User: Which surface of the bacterial translation initiation inhibitor YciH does this minibinder cover? Here are the two sequences I have.
Target, YciH: MAKKGNSESRPVYCSEQGRLCPECGFAVGQCRCKDLRQSMVTTTDGIVRISYETKGRKGKGVTVVRNIPGDSAALKAITKKMKQLCGSGGVVKENAVEIQGDQRERLIPWLQQQGWTVKRVGG
Starting binder: PSDETIDLIIEEMYEAYLELRGEAEDKYLTEDQFAWAFDRFLDEVLEKYGDDFEAFKNEIVEMFLENDWLKPSAVKKFEDYVKEIYEKYINQ

Predicted starting complex, target first:
Amino acid sequence: MAKKGNSESRPVYCSEQGRLCPECGFAVGQCRCKDLRQSMVTTTDGIVRISYETKGRKGKGVTVVRNIPGDSAALKAITKKMKQLCGSGGVVKENAVEIQGDQRERLIPWLQQQGWTVKRVGG
Amino acid sequence: PSDETIDLIIEEMYEAYLELRGEAEDKYLTEDQFAWAFDRFLDEVLEKYGDDFEAFKNEIVEMFLENDWLKPSAVKKFEDYVKEIYEKYINQ
């Protein structure tokens, strides 16, 4: 029976950029994922899902929008506009956008205007 | 960590955000907006990686970069802030 320890001690050879992309292994500034011209309409079914969640230590709600198509730059631009539209804080988390408060009524028409099918999820 | 300690961590992370976000984009987050957004991520990262500084650091750096809270050229300096905050409030 072979026992494997966690060999996670990676030497921190600082590339000039500091961090490596977990998917392609290059520095963040040379990330291969940015150079890949994947289909703009990705492998998703094109359905953007929006929900409202109450999570966190203060019980405040957050609107979560998932499955927005596009790369990281497109998602950041969309998130910026959504925060501006709602006048609220918000963040990107992988393929989801989280906007402070219950912003579903304001966001749904805007997301549909972008050409996406939008479905409410949850409650 | 207690709610008071988490609030202190968030305050210090906000100061780092203000210093290291780079050039003034149109709009920076207010402290309330930053705290609202970062609180969720901090809670998750502490739950998963509170006793693993390298993982904690990598997650925090990644979320800052993903949200344009940190310019890539400032990553090394930001990691120093994260280490100081971790040692001060998390790893006693």

Reply: It covers a mostly beta-strand face with charged residues around its edge. On the target, V62, V64, V91, V92 and I99 offer nonpolar surface, and G89 and G90 leave the backbone open. Around them sit basic residues (K55, R57, K58, K76, K93) and acidic ones (E53, E94, E98). A loop with C24, G25 and F26 and a helix with S72 and K76 complete the site. The binding effects discussed here are plausible, but they are only predictions, and the structures are computed models too.

User: Take the binder's F41D + E62W first. F41 is in helix 2 and E62 in helix 3. What do they touch, and what happens?

Reply: The starting binder, which is the current lead, has no reliably modelled placement on the target, so the old contacts can't be read. The candidate is predicted to impair binding, and the lead stays as it is. Its own placement is equally uncertain. One mutation swaps an aromatic ring for an acid and the other does the reverse, but no contacts are available to explain the result.

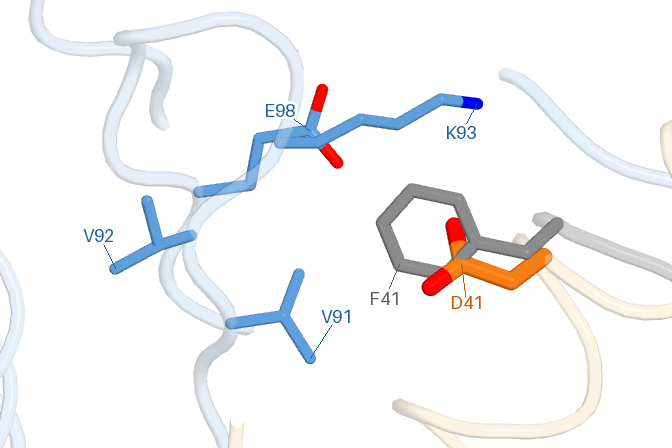
Binder mutation F41D beside target residues V91, V92, K93 and E98, with the old side chain in gray, the new one in orange and the target's residues in blue. Dashes in these pictures mark polar contacts in a single prediction; the discussion ignores those that don't recur across predictions.

User: What about D7I + E62G, with D7 in helix 1?

Reply: Both old residues are acids whose partners, if any, remain unknown in the starting model. Predicted binding is weaker, so this candidate is dropped. Its placement is unclear as well. Both mutations remove a negative charge, and glycine also tends to loosen a helix, but the model can't show which of these matters.

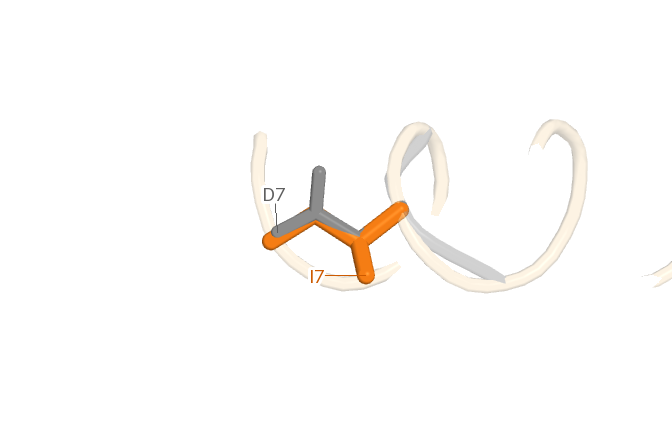
Binder mutation D7I, with the old binder laid onto the new pose and no target residue close enough to be drawn.

User: And R40E + E66D? That reverses a charge in helix 2 and shortens an acid in helix 3.

Reply: Again, the old contacts can't be read. The pair is predicted to be tolerated, with binding about level with the current lead, and it isn't carried forward. The new side chains have no dependable contacts either, so the contacts don't explain why a charge reversal costs so little here.

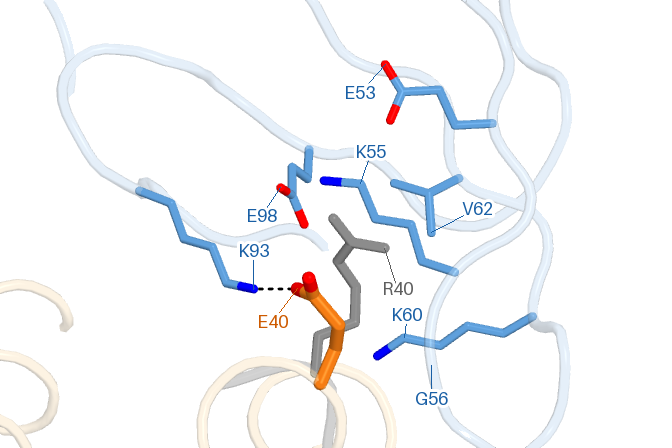
Binder mutation R40E near target residues E53, K55, G56, K60, V62, K93 and E98.

User: Next is a triple, E44D + K57R + E66M. E44 is in helix 2, the other two in helix 3. How does it fare?

Reply: The starting model gives no trustworthy contacts for any of the three. The triple is predicted to be advantageous and becomes the current lead. It also has a placement that can be read: the binder's D44 forms a salt bridge with the target's K93, M66 rests against the target's K93 and E94, and the binder's R57 makes no lasting contact. An acid opposite a lysine is a sensible match, but nothing here separates the three mutations.

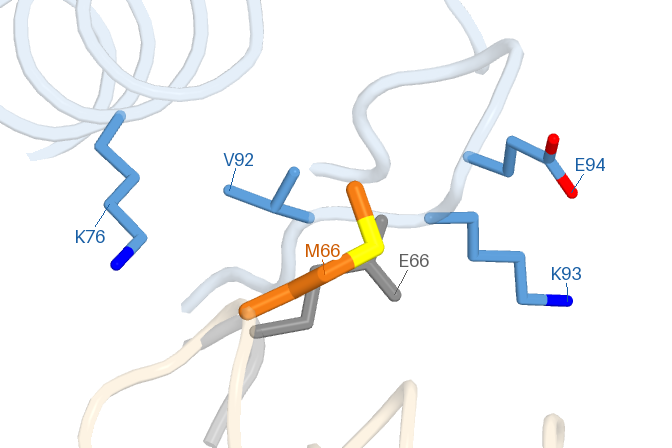
Binder mutation E66M near target residues K76, V92, K93 and E94.

User: Now that contacts can be read, what do D3 and D68 do, and what does D3Q + D68E change?

Reply: D3, in helix 1, has a salt bridge to the target's R57 and a hydrogen bond to it from the binder's own backbone. D68, in a loop, has a salt bridge with the target's K76. The candidate underperforms the lead in silico and is set aside. Its contacts can't be read with confidence. Glutamine has no charge to offer R57, which may be part of the cost, while glutamate keeps the charge on a longer side chain. The two effects can't be told apart.

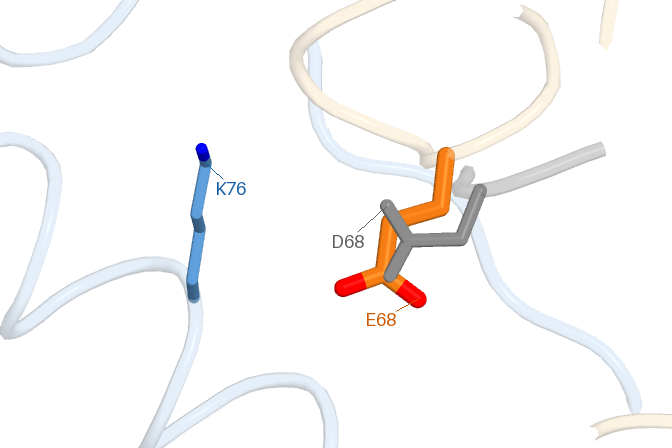
Binder mutation D68E near target residue K76.

User: Suppose D68 becomes neutral instead, in A37T + D68N. Where is A37?

Reply: It is in helix 2, just grazing the target's G90 and V91, while D68 still pairs with the target's K76 in the lead. This candidate is predicted to be damaging, so the lead is unchanged. The new placement is uncertain. Asparagine can't form the salt bridge with K76, a likely contributor, though the bulkier threonine could also play a part.

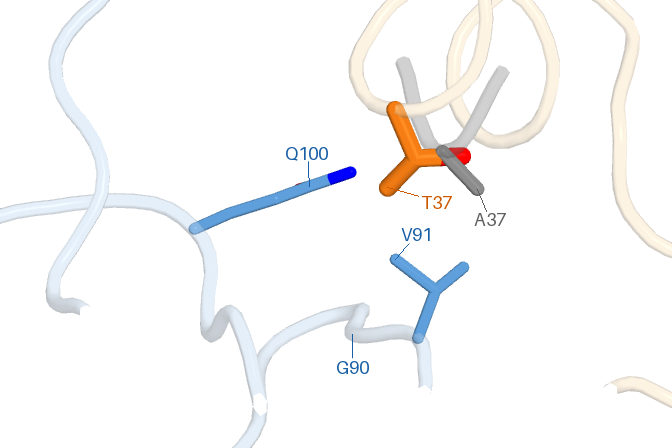
Binder mutation A37T near target residues G90, V91 and Q100.

User: How about I6R + N67E, in helices 1 and 3?

Reply: I6 lies against the target's R57. N67 touches the target's V92, and its side chain hydrogen-bonds to that residue's backbone. With both replaced, predicted binding is weaker, and the current lead stays. No reliable contacts replace the old ones. An arginine at position 6 would bring positive charge towards the target's R57, a probable clash of like charges, but the glutamate may matter too.

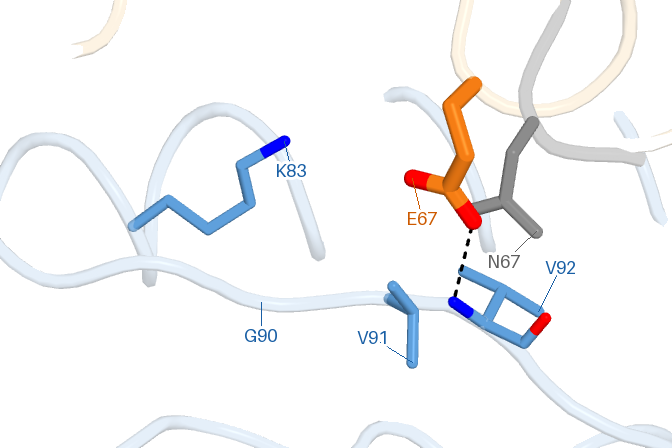
Binder mutation N67E near target residues K83, G90, V91 and V92.

User: D39N + D44K alters two acids in helix 2. What are they doing in the lead?

Reply: D39 rests on the target's R57 and forms a salt bridge with it, while D44 has a salt bridge with the target's K93. The double mutation is predicted to be strongly damaging, and it is not kept. The candidate has no dependable placement. The simplest inference is electrostatic: asparagine gives up a charge, and K44 would set a positive charge against a lysine.

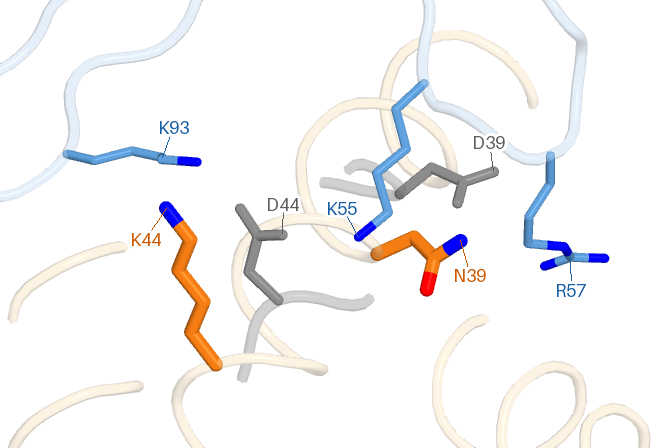
Binder mutations D44K and D39N near target residues K55, R57 and K93.

User: Then E54D + M63F, both in helix 3?

Reply: E54 has no lasting contact with the target, while M63 lies against the target's V91. This candidate is predicted to improve binding and becomes the current lead. F63 now covers both V91 and K93 of the target, and D54 still touches nothing steadily. Elsewhere, the binder's K48 gains a salt bridge with the target's E94, E62 no longer sits near that like charge, and M66 leaves K93. The broad aromatic ring probably suits this patch, although E54D came along with it.

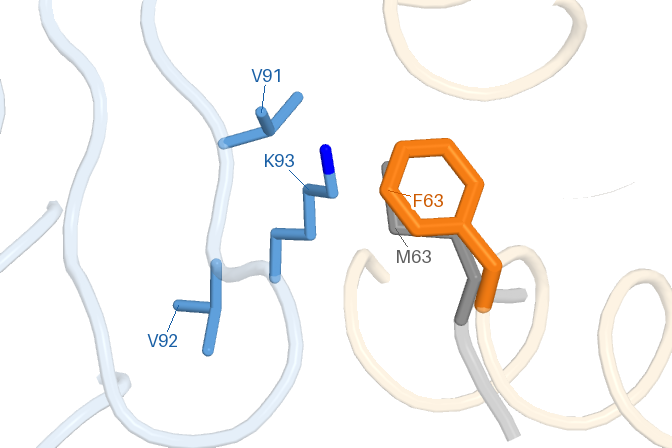
Binder mutation M63F near target residues V91, V92 and K93.

User: What do loop mutations do, say E23D + D51G?

Reply: Neither old residue has a lasting contact with the target. The change is predicted to be neutral, so the lead is retained. D23 and G51 also stay clear of the target, which fits the lack of effect.

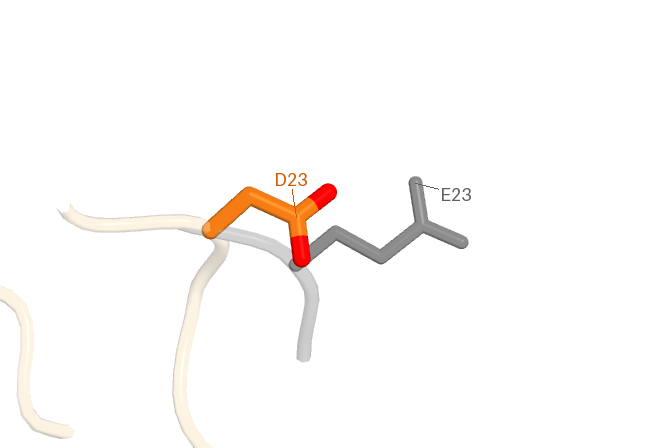
Binder mutation E23D, with no target residue close enough to be drawn.

User: And E23D paired with K76E, meaning the binder's own K76 in helix 4?

Reply: That K76, not to be confused with the target's, makes no steady contact, and neither does E23. Predicted binding barely moves, and the candidate isn't adopted. The new D23 and E76 are just as detached, so even a reversed charge probably has little to act on there.

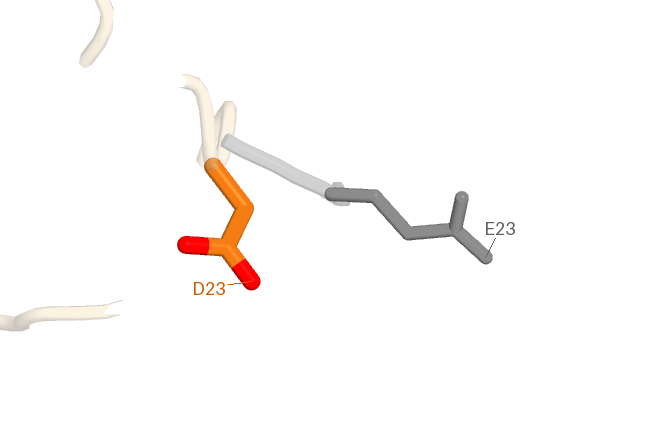
Binder mutation E23D in its second pairing, with no target residue close enough to be drawn.

User: Back to the interface with D7Q + M66F. What do those two touch?

Reply: D7 forms a salt bridge with the target's R57, and M66 lies against the target's V92. The candidate is predicted to impair binding severely, so the lead holds. Its contacts are unreadable. Neutral glutamine can't replace the salt bridge, which may explain part of the loss. Whether phenylalanine fits at position 66 can't be judged separately.

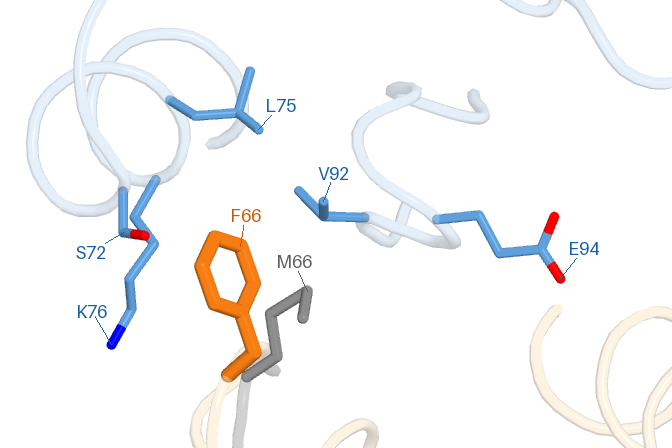
Binder mutation M66F near target residues S72, L75, K76, V92 and E94.

User: I6L + R40M + N67A touches three helices. What is at stake?

Reply: I6 rests on the target's R57. R40 has salt bridges with the target's E53 and E98 and lies along V62, despite a like charge nearby at K93. N67 touches the target's V91 and V92 and hydrogen-bonds to the backbone of V92. The triple falls far behind the lead in silico and is discarded. No clear placement remains. Methionine has no charge for the two glutamates and alanine can't make the side-chain hydrogen bond, so several losses may add up.

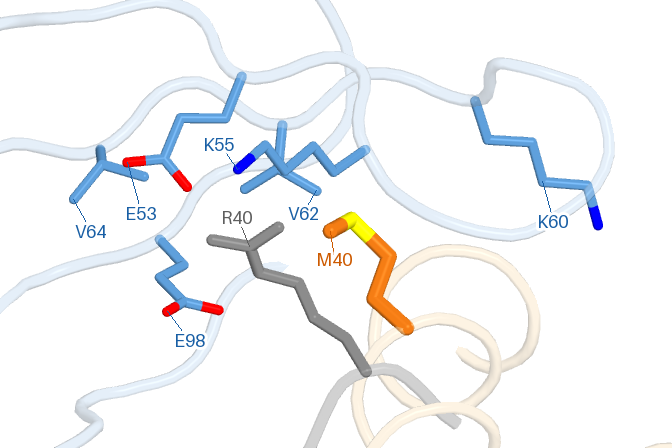
Binder mutation R40M near target residues E53, K55, K60, V62, V64 and E98.

User: What about A37G + E62I?

Reply: A37 lies against the target's V91, and E62 has no steady contact. The pair outperforms the lead in silico and takes its place. The whole pose shifts: I62 now rests on the target's D35 and L36, while G37 only grazes V91. The binder's F41 reaches the target's K93, and W36 leaves K60. A nonpolar side chain gaining contact at position 62 is a plausible help, but the glycine and the shift are mixed in with it.

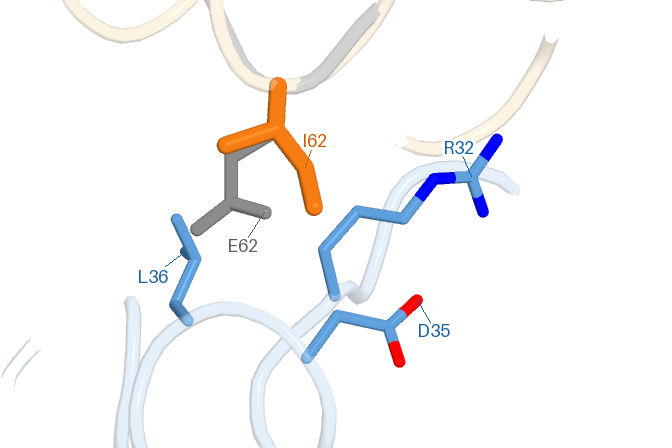
Binder mutation E62I near target residues R32, D35 and L36, with the old binder laid onto the new pose.

User: Next, I6M + D39P. Both old residues face the target's R57, don't they?

Reply: Yes, I6 rests on it, and D39 both touches it and forms a salt bridge. The candidate is predicted to be highly damaging, and the lead stays. M6 makes only slight contact with R57, and P39 touches it without the salt bridge. The pose moves, and the binder's W36 trades the target's G89, G90 and I99 for K60. Proline lacks the acid's charge and fits poorly inside a helix, a likely problem, though I6M isn't cleared.

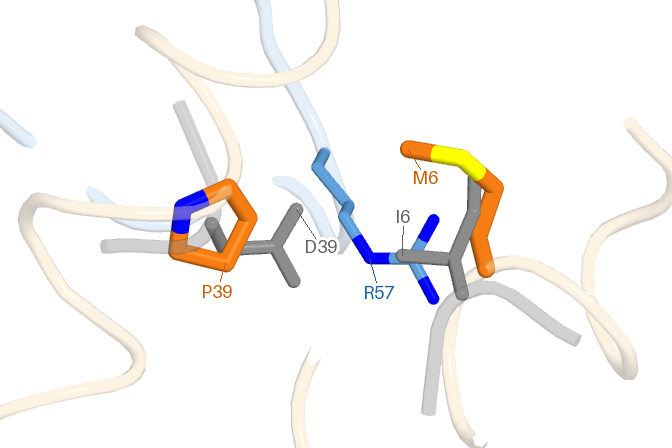
Binder mutations D39P and I6M near target residue R57.

User: D7N + F63N puts asparagine at two contact positions. What is lost, if anything?

Reply: In the lead, D7 has its salt bridge with the target's R57, and F63 covers the target's V91, V92 and K93. Predicted binding is much weaker with both asparagines, so neither is kept. N7 just reaches the target's K58, and N63 has only light contact with V92, K93 and E94. The pose shifts, and R40 loses a hydrogen bond to the backbone of the target's K55. Y28 and Q33 find new contacts around K80, G87 and S88, without a predicted benefit. A small polar side chain likely covers the nonpolar patch less well than phenylalanine, and the charge at position 7 is gone too.

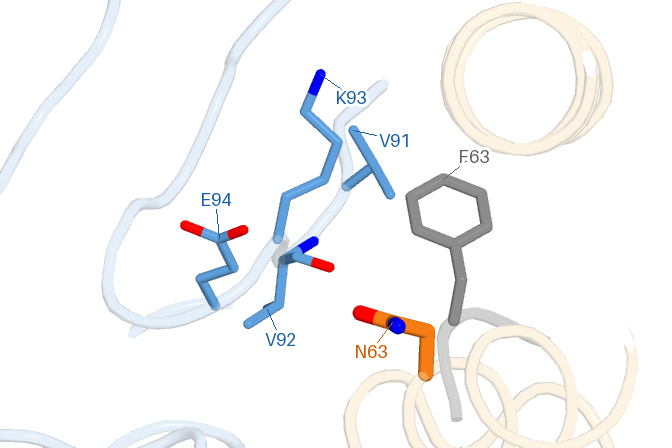
Binder mutation F63N near target residues V91, V92, K93 and E94.

User: And R57K + M66E, with the binder's own R57?

Reply: The binder's R57 has no lasting contact, while M66 lies among the target's L36, S72, K76 and V92. The candidate is predicted to be damaging and goes no further. K57 remains without a partner, E66 keeps only V92, and the pose shifts. A charged side chain is probably a poor substitute for methionine beside L36 and V92, and no salt bridge with the target's K76 appears in compensation.

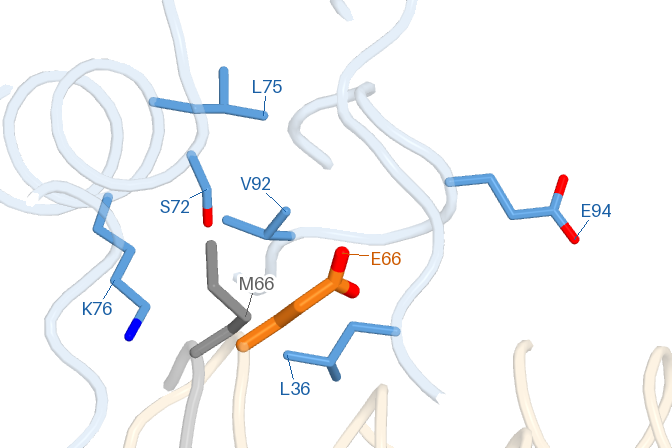
Binder mutation M66E near target residues L36, S72, L75, K76, V92 and E94.

User: Now E23D + L65N. What does L65 do in helix 3?

Reply: Its side chain rests on the target's F26, and its backbone hydrogen-bonds to the target's K76. E23 still has no contact. Predicted binding is stronger, and this candidate becomes the current lead. N65 keeps the backbone bond to K76, and its side chain adds a hydrogen bond to the backbone of the target's C24; W36 also comes to rest on V91. The polar side chain probably suits this exposed loop backbone. E23D made no clear difference in two earlier pairings, which points towards L65N without proving it.

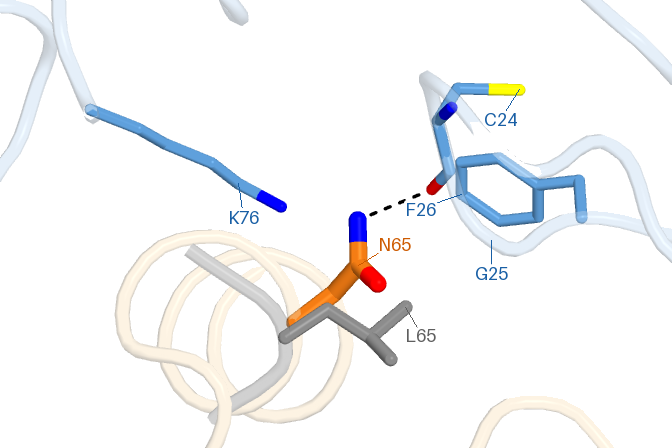
Binder mutation L65N near target residues C24, G25, F26 and K76.

User: So which design finishes on top?

Reply: That last lead is the overall best, and it is predicted to bind far better than the starting binder. It carries E23D, A37G, E44D, E54D, K57R, E62I, M63F, L65N and E66M.
Final binder: PSDETIDLIIEEMYEAYLELRGDAEDKYLTEDQFAWGFDRFLDDVLEKYGDDFDAFRNEIVIFFNMNDWLKPSAVKKFEDYVKEIYEKYINQ

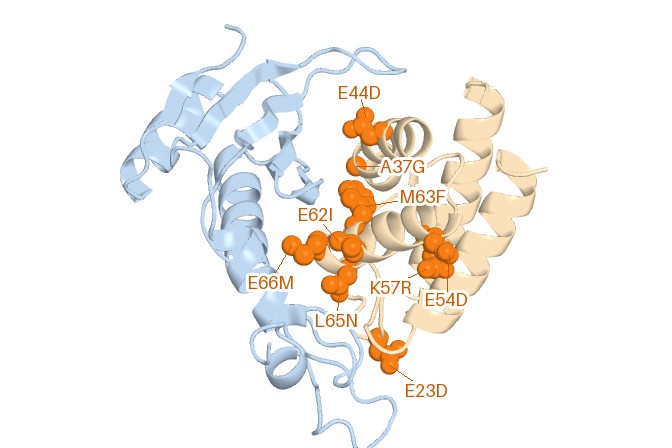
The whole final complex, with the target in pale blue, the binder in pale orange and the side chains that differ from the start shown as orange spheres.

User: What, then, does this target want from a binder?

Reply: The predictions favor acids around the target's R57. The binder's D3, D7 and D39 all pair with it, and every neutral replacement tried there comes with a predicted loss. I6 rests on the same residue, and arginine, leucine and methionine all appear in weaker candidates. These changes always came in combination, so the cost of each one is uncertain.

Along helix 2, charges should match their partners: D44 with the target's K93, K48 with E94, and R40 with E53 and E98. K44 appears in a strongly damaging pair. R40 is less settled, since R40E was tolerated in the starting binder, while R40M belongs to a much weaker triple. W36 spans the target's V62, G89, G90, V91, I99 and Q100, but it was never varied.

Helix 3 calls for a mix. Position 63 favors an aromatic side chain over the target's V91 and K93, and position 66 favors methionine near S72, K76 and V92. Isoleucine is the favored choice at 62, where it ends up against the target's F26. N65 and N67 serve the exposed backbone of the target's C24 and V92, and D68 pairs with the target's K76; both glutamate and asparagine at 68 appear in weaker candidates.

The predictions advise against removing the acids facing R57, placing a positive charge opposite K93, or putting small polar or charged side chains where F63 and M66 sit. Binder positions 23, 51 and 76 lie off the interface, and changes there look close to neutral.